# A helical minibinder against a Synechococcus DUF192 protein

The starting design was a 78-residue minibinder that rested three helices against a DUF192 domain-containing protein from Synechococcus. All structures and effects on binding described here came from computation, and none was measured in an experiment.

Target sequence: MAWLLVSLLTPAAALSQATLPTQTLPVVAQVCGPVLEQRQHRYPASTCVALEVPDTPAEYQIGLMGRSHLPPERGMWFRFDRQNASFWMRNTLIPLDLVFLERRDSRMARVVKVAHGVLPCQSLHCPTYEAGQPVDHVVELAAGEARRRGWKEETVLDFRWLEDSGGENDRSQSTRD

Starting design: MTKREKFMAKITKAFNPLAKAVESGESNKEVLKQVRKLKKTREKIWDETDDQEFKAWLLNKVTLLDIWIAVLEFEIAQ

Predicted complex (target, then binder):
Amino acid sequence: MAWLLVSLLTPAAALSQATLPTQTLPVVAQVCGPVLEQRQHRYPASTCVALEVPDTPAEYQIGLMGRSHLPPERGMWFRFDRQNASFWMRNTLIPLDLVFLERRDSRMARVVKVAHGVLPCQSLHCPTYEAGQPVDHVVELAAGEARRRGWKEETVLDFRWLEDSGGENDRSQSTRD
Amino acid sequence: MTKREKFMAKITKAFNPLAKAVESGESNKEVLKQVRKLKKTREKIWDETDDQEFKAWLLNKVTLLDIWIAVLEFEIAQ
Repeated sequence: MAWLLVSLLTPAAALSQATLPTQTLPVVAQVCGPVLEQRQHRYPASTCVALEVPDTPAEYQIGLMGRSHLPPERGMWFRFDRQNASFWMRNTLIPLDLVFLERRDSRMARVVKVAHGVLPCQSLHCPTYEAGQPVDHVVELAAGEARRRGWKEETVLDFRWLEDSGGENDRSQSTRD
Repeated sequence: MTKREKFMAKITKAFNPLAKAVESGESNKEVLKQVRKLKKTREKIWDETDDQEFKAWLLNKVTLLDIWIAVLEFEIAQ
């Protein structure tokens, strides 16, 4: 880590346009909703968003920076201890919806606030966006997607990890000793 | 010297202690101290210059420093 970062930070005698830090993270989760009254964890595919999930401090810091396109069915899910979270659009290239949520249980979360269509910022002095109360989830979507999906204050959404389903990674196989 | 060259000299002066700290295997706390100093120098220059290409370069470099700060703070807290 340190040597790679030192190399990227070395002053140059002539400037070249540096590329923004960027990443593409694996899709390992999904969020669906609004939750139907008869909760059976079955949702039309059109109501679900595939989630990239940051896991390391660097991944959290980079987020969707430098991303020139985000598909309508793709988002990024930030998870953290419940707090007055503050998000910004520094070094983003596309407008986003920021969906602030409070977790209700291991799967369900309630939308607290949506910052719709927030604009990219290429400055050291970018506005910040907050929910106005403590939250523990944020989902970033392509701009307009929260409204199109009916995700608004008090909407309940259902989160799940895609690798918790059965199949070849069945825990009975891995616990066979 | 051009304005850009004067700014780059200030950046180099702030960069060299960070490079030495990393090369010498200094603690995460010492490295973090140097990263923060370099960040502040680049932020001050960003505010002072009206050269838009240079501002974009500075913003990208400050972003790399912020990523490193997040990593160092996490590691120190462990």

The binder's first helix lay along the target's hydrophobic N-terminal stretch, from Trp3 to Leu15, while its second met the target loop carrying Ser123, Leu124 and His125. The third helix touched both regions and reached the target's Pro57 to Ile62. Along the way, binder Thr63 hydrogen-bonded to target Asn91, and binder Asp66 formed a salt bridge with target Arg90.

## The Leu124 loop and the N-terminal stretch

The first candidate, V62A in the binder's third helix, was expected to help binding. Valine had rested against target Leu124, whereas alanine only grazed it and Arg90. Several other contacts changed, with binder Asp66 reaching target Trp88 and binder Arg42 losing its hydrogen bond to the target's Leu9 backbone. The smaller side chain may have let its neighbours settle differently. This became the best design so far.

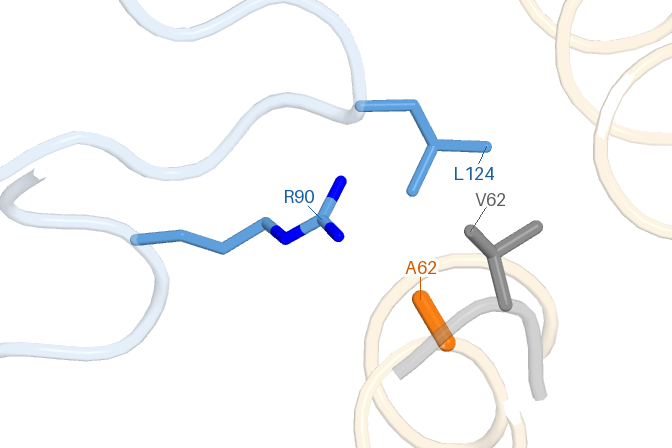
V62A beside target Arg90 and Leu124, with the old side chain in gray, the new one in orange and target residues in blue. Here and below, any dashes link polar atoms that lie close in one sampled model; the text goes by what most predictions agree on, which may be fewer bonds.

Together, V22F, F54W and W57T were predicted to hurt badly. Binder Val22, in the first helix, had touched target Ala2 and Val6, and both third-helix aromatics had met target Leu15. The candidate could not be placed reliably on the target, so crowding at position 22 and poorer cover of Leu15 were only possible explanations.

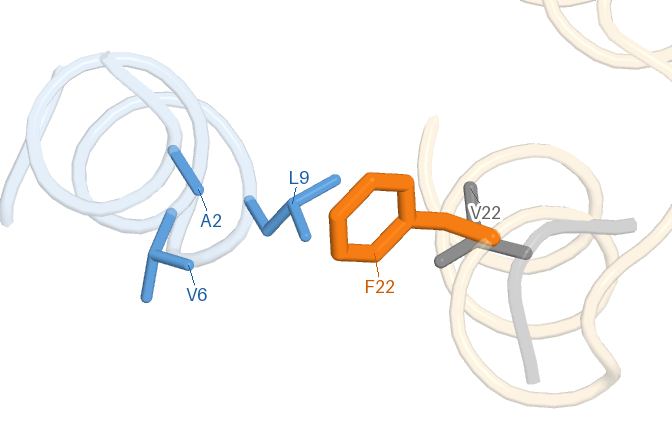
V22F with target Ala2, Val6 and Leu9.

A large loss was also expected from V22L, L64F and D66L, which yielded no dependable bound structure. Two replacements enlarged side chains facing the target's N-terminal helix, where binder Leu64 had met Leu8 and Leu9. The third removed the charge that paired with target Arg90. Any of them could have been responsible.

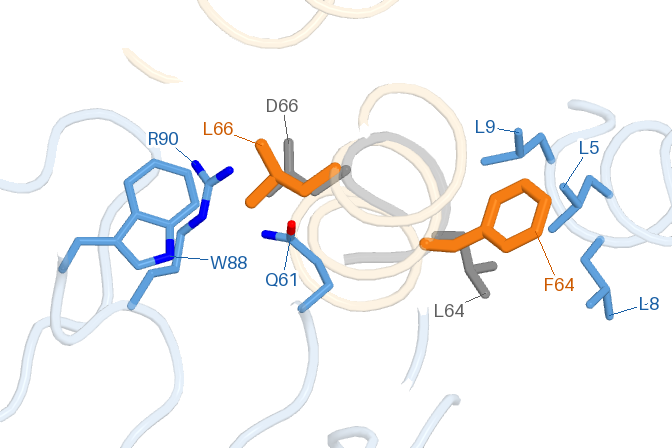
L64F and D66L overlaid on the earlier pose, near target Leu8, Leu9, Trp88 and Arg90.

E43I, in the second helix, was expected to make little difference and was not kept. Glutamate had lain against target Leu124 and His125, and isoleucine retained only Leu124. The negative charge apparently contributed little here.

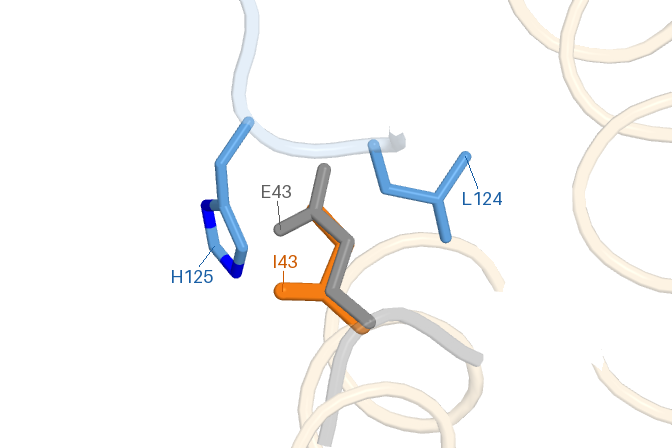
E43I next to target Leu124 and His125.

The candidate with K61G, I67T and F74M was expected to hurt binding severely. Binder Lys61 had hydrogen-bonded to the target's Leu8 backbone, Ile67 had fitted against target Ala58, Gln61 and Ile62, and Phe74 had covered target Pro57. No trustworthy pose emerged. Glycine may have loosened the third helix while the other replacements reduced its hydrophobic packing.

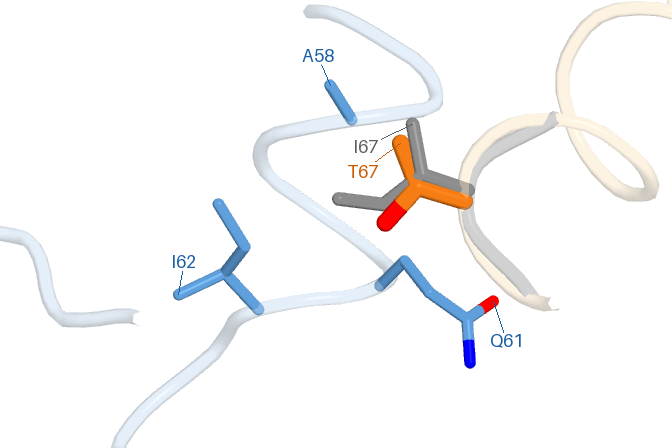
I67T overlaid on the earlier pose, among target Ala58, Gln61 and Ile62.

Combining L58F, L59V and L64H was predicted to do great harm and left the binding mode unresolved. Binder Leu58 had only brushed target Leu124, but Leu59 had nestled among target Arg90, Asn91, Gln122 and Ser123. A shorter valine might have filled that space poorly, and histidine at position 64 would have brought a polar ring toward target Leu8 and Leu9. The best design so far still carried V62A alone.

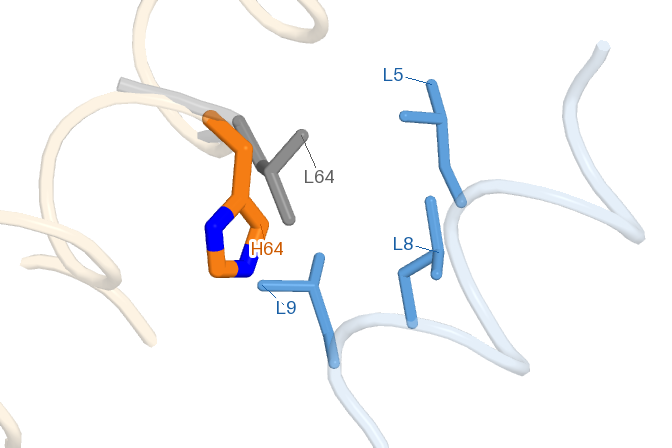
L64H overlaid on the earlier pose, with target Leu5, Leu8 and Leu9.

## Around target Leu15, Thr19 and Asn91

E43I, F54H and N60Q were jointly expected to help, and all were carried forward. Binder Asn60 had hydrogen-bonded to the target's Ala18 backbone; the longer glutamine bonded to the Thr19 backbone and touched both residues. Binder His54 gave up the phenylalanine's contact with target Leu15, which binder Met8 now reached, and Ile43 stayed against target Leu124. Since E43I alone had been neutral, the gain probably involved one or both of the other replacements.

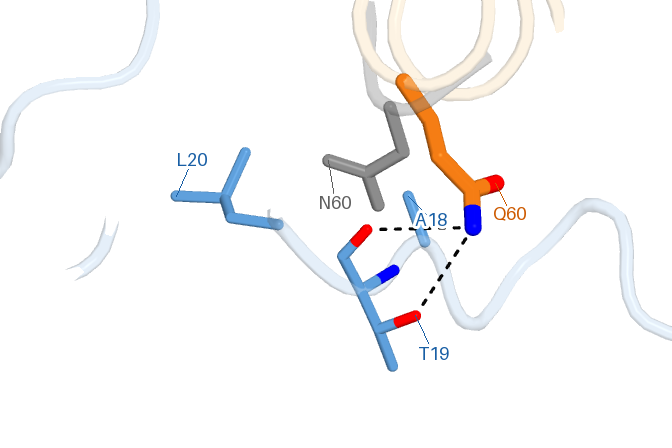
N60Q beside target Ala18, Thr19 and Leu20.

On its own, M8H in the first helix was expected to hurt greatly. Methionine had lain across target Pro11 and Leu15, but histidine found no lasting partner. The binder shifted, separating its Arg4 from target Leu15 and its Asp66 from target Trp88. This nonpolar patch seemed to suit a flexible, hydrophobic side chain better than a polar ring.

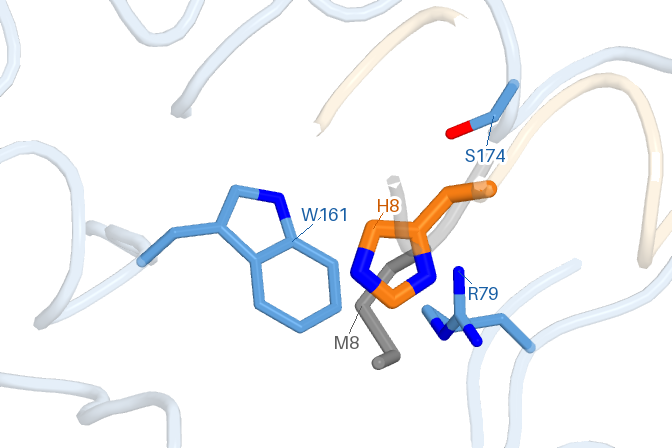
M8H with the old binder overlaid on the new pose, showing target Arg79, Trp161 and Ser174.

For W46L, Q60H and L64W, the prediction was again a heavy loss, with no convincing placement on the target. Binder Trp46 had covered target Ser123 and Leu124, Gln60 had held the target's Thr19 backbone, and Leu64 had touched target Leu8. Shrinking one side chain while putting rigid rings at the other two positions plausibly spoiled the fit.

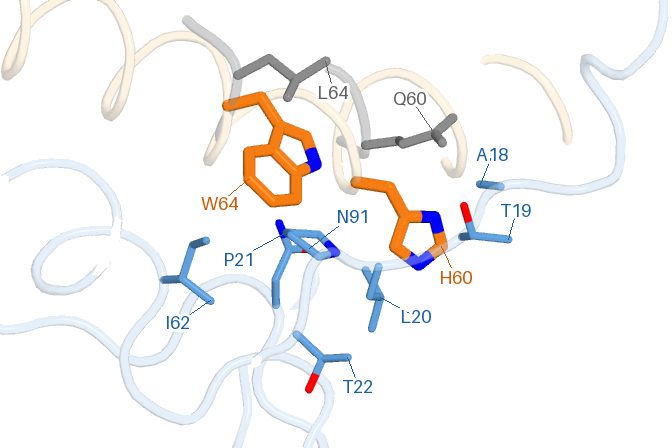
Q60H and L64W overlaid on the earlier pose, near target Ala18, Thr19, Pro21, Ile62 and Asn91.

A62S, T63K and L64R were expected to hurt binding sharply. Binder Ala62 had made only slight contact, but Thr63 had sat against target Pro21 and Met65 while bonding to Asn91, and Leu64 had met target Leu8. Long, positive side chains may have been hard to accommodate in these largely nonpolar surroundings, although there was no reliable structure to show it.

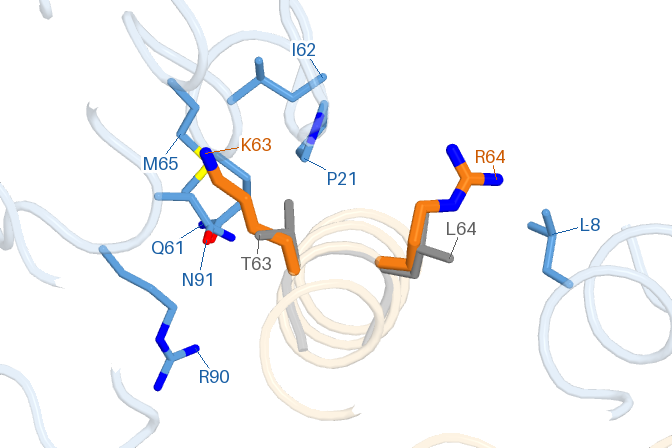
T63K and L64R overlaid on the earlier pose, with target Leu8, Pro21, Met65, Arg90 and Asn91.

Introducing Q60R, D66L and I67E was likewise predicted to hurt a great deal, and the pose became uncertain. The set replaced the binder's hydrogen-bond partner for target Thr19, removed the acid facing target Arg90, and put a charge where isoleucine had met target Ala58, Gln61 and Ile62. Their effects could not be separated, and the best design so far remained unchanged.

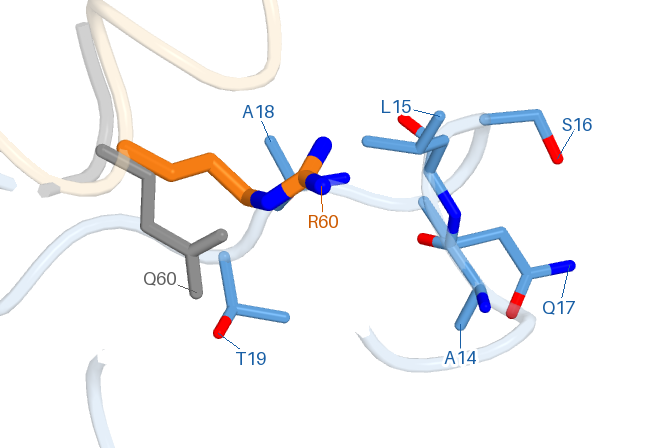
Q60R overlaid on the earlier pose, along target Ala14 to Thr19.

## Around target Arg90, Leu9 and Pro57

The candidate carrying R42M, I43Y and K61Y was expected to help and became the best design so far. Where binder Ile43 had simply touched target Leu124, tyrosine lay against Leu124 and His125 and hydrogen-bonded to Arg90 and the Leu124 backbone. Binder Tyr61 exchanged lysine's bond to the target's Leu8 backbone for one to that of Leu9, and also rested on Leu9 and Ala14. Position 42 remained marginal. Both tyrosines seemed useful for combining a broad ring with a hydroxyl, though neither was tested alone.

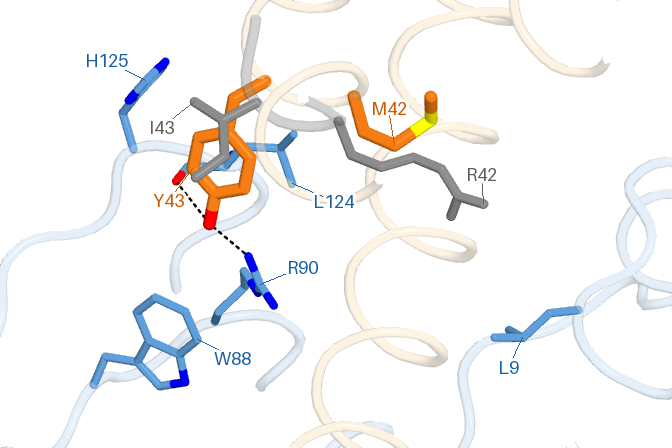
I43Y and R42M with target Leu9, Trp88, Arg90, Leu124 and His125.

V71L, late in the third helix, was expected neither to help nor to hurt, so valine stayed. The longer side chain moved from target Met1 to Pro57, while binder Val35, Trp68 and Leu72 lost some contact with the target's N-terminal helix. The gains and losses may have balanced.

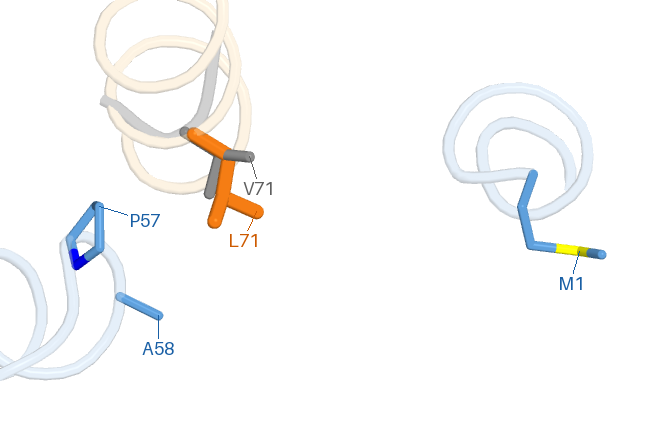
V71L near target Met1, Pro57 and Ala58.

Predicted binding was badly hurt by Y43E, W46Y and D66E. Glutamate at binder position 43 still touched target Leu124 but lacked tyrosine's hydrogen bonds. Binder Tyr46 covered target Leu124 and His125, where tryptophan had covered Ser123 and Leu124, and Glu66 preserved the salt bridge to target Arg90. Losing Tyr43 was a plausible cause, but the two conservative replacements could also have contributed.

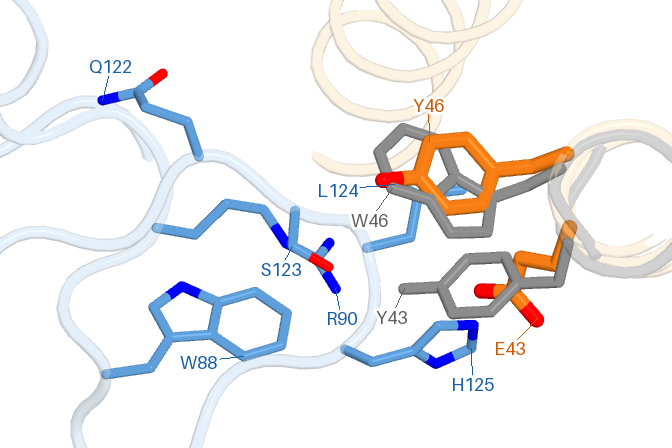
W46Y and Y43E beside target Arg90 and the Gln122 to His125 loop.

D66P alone was expected to hurt severely. The salt bridge to target Arg90 disappeared, leaving proline only skimming that residue and Gln61. Because proline also interrupts a helix's backbone hydrogen bonds, the loss could have reflected distortion of the third helix as well as the missing charge.

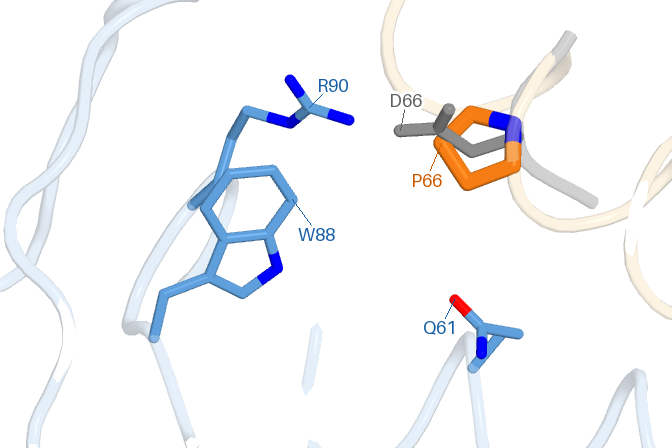
D66P with target Gln61, Trp88 and Arg90.

With L59P, L64D and L65F, binding was expected to suffer greatly, and no credible complex was obtained. Binder Leu59 had spanned the target's Arg90 and Leu124 loops, Leu65 had rested on target Leu9, and Leu64 had by then made only glancing contacts. A proline within the helix, an acid near nonpolar residues and a bulkier ring were all possible causes.

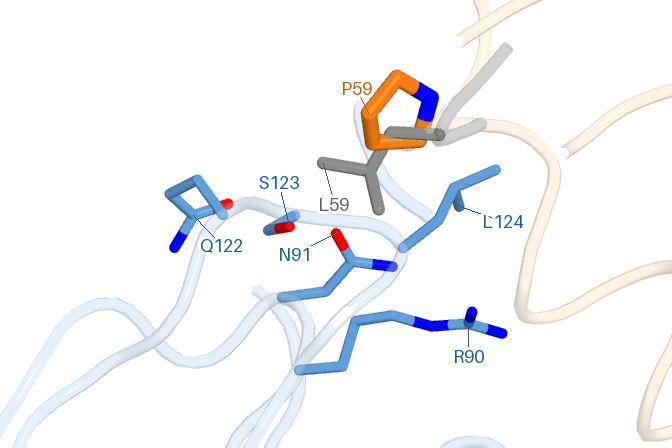
L59P overlaid on the earlier pose, among target Arg90, Asn91, Gln122, Ser123 and Leu124.

## The whole interface

The best design overall carried R42M, E43Y, F54H, N60Q, K61Y and V62A relative to the start. It was predicted to bind far better than the starting design, and its interface was modelled with confidence.

Final design: MTKREKFMAKITKAFNPLAKAVESGESNKEVLKQVRKLKKTMYKIWDETDDQEHKAWLLQYATLLDIWIAVLEFEIAQ

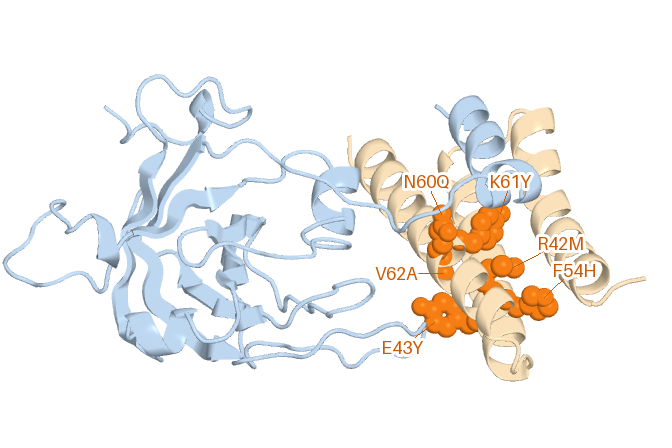
The whole final complex, with the target in pale blue, the binder in pale orange and side chains that differ from the start as orange spheres.

The predictions favored hydrophobic cover for the target's N-terminal stretch, supplied by binder Met8, Phe15, Val22, Trp57, Leu65 and Trp68, with the most direct evidence for Met8. Binder Trp46 and Leu59 similarly covered the target's Leu124 loop, and Ile67 and Phe74 covered its Pro57 to Ile62 helix. A small alanine was preferred to valine at binder position 62.

For polar contacts, the favored binder had tyrosines at 43 and 61 that both packed and hydrogen-bonded, Thr63 facing target Asn91, and Asp66 paired with target Arg90. Binder Gln60 arrived in a helpful set but was not among the final design's main contacts.

The predictions argued against histidine at binder position 8 and proline in the third helix. They also disfavored every set that removed the acid at 66, put a charge at 63 or 67, or replaced Leu64, although those combined replacements left the share of each position uncertain.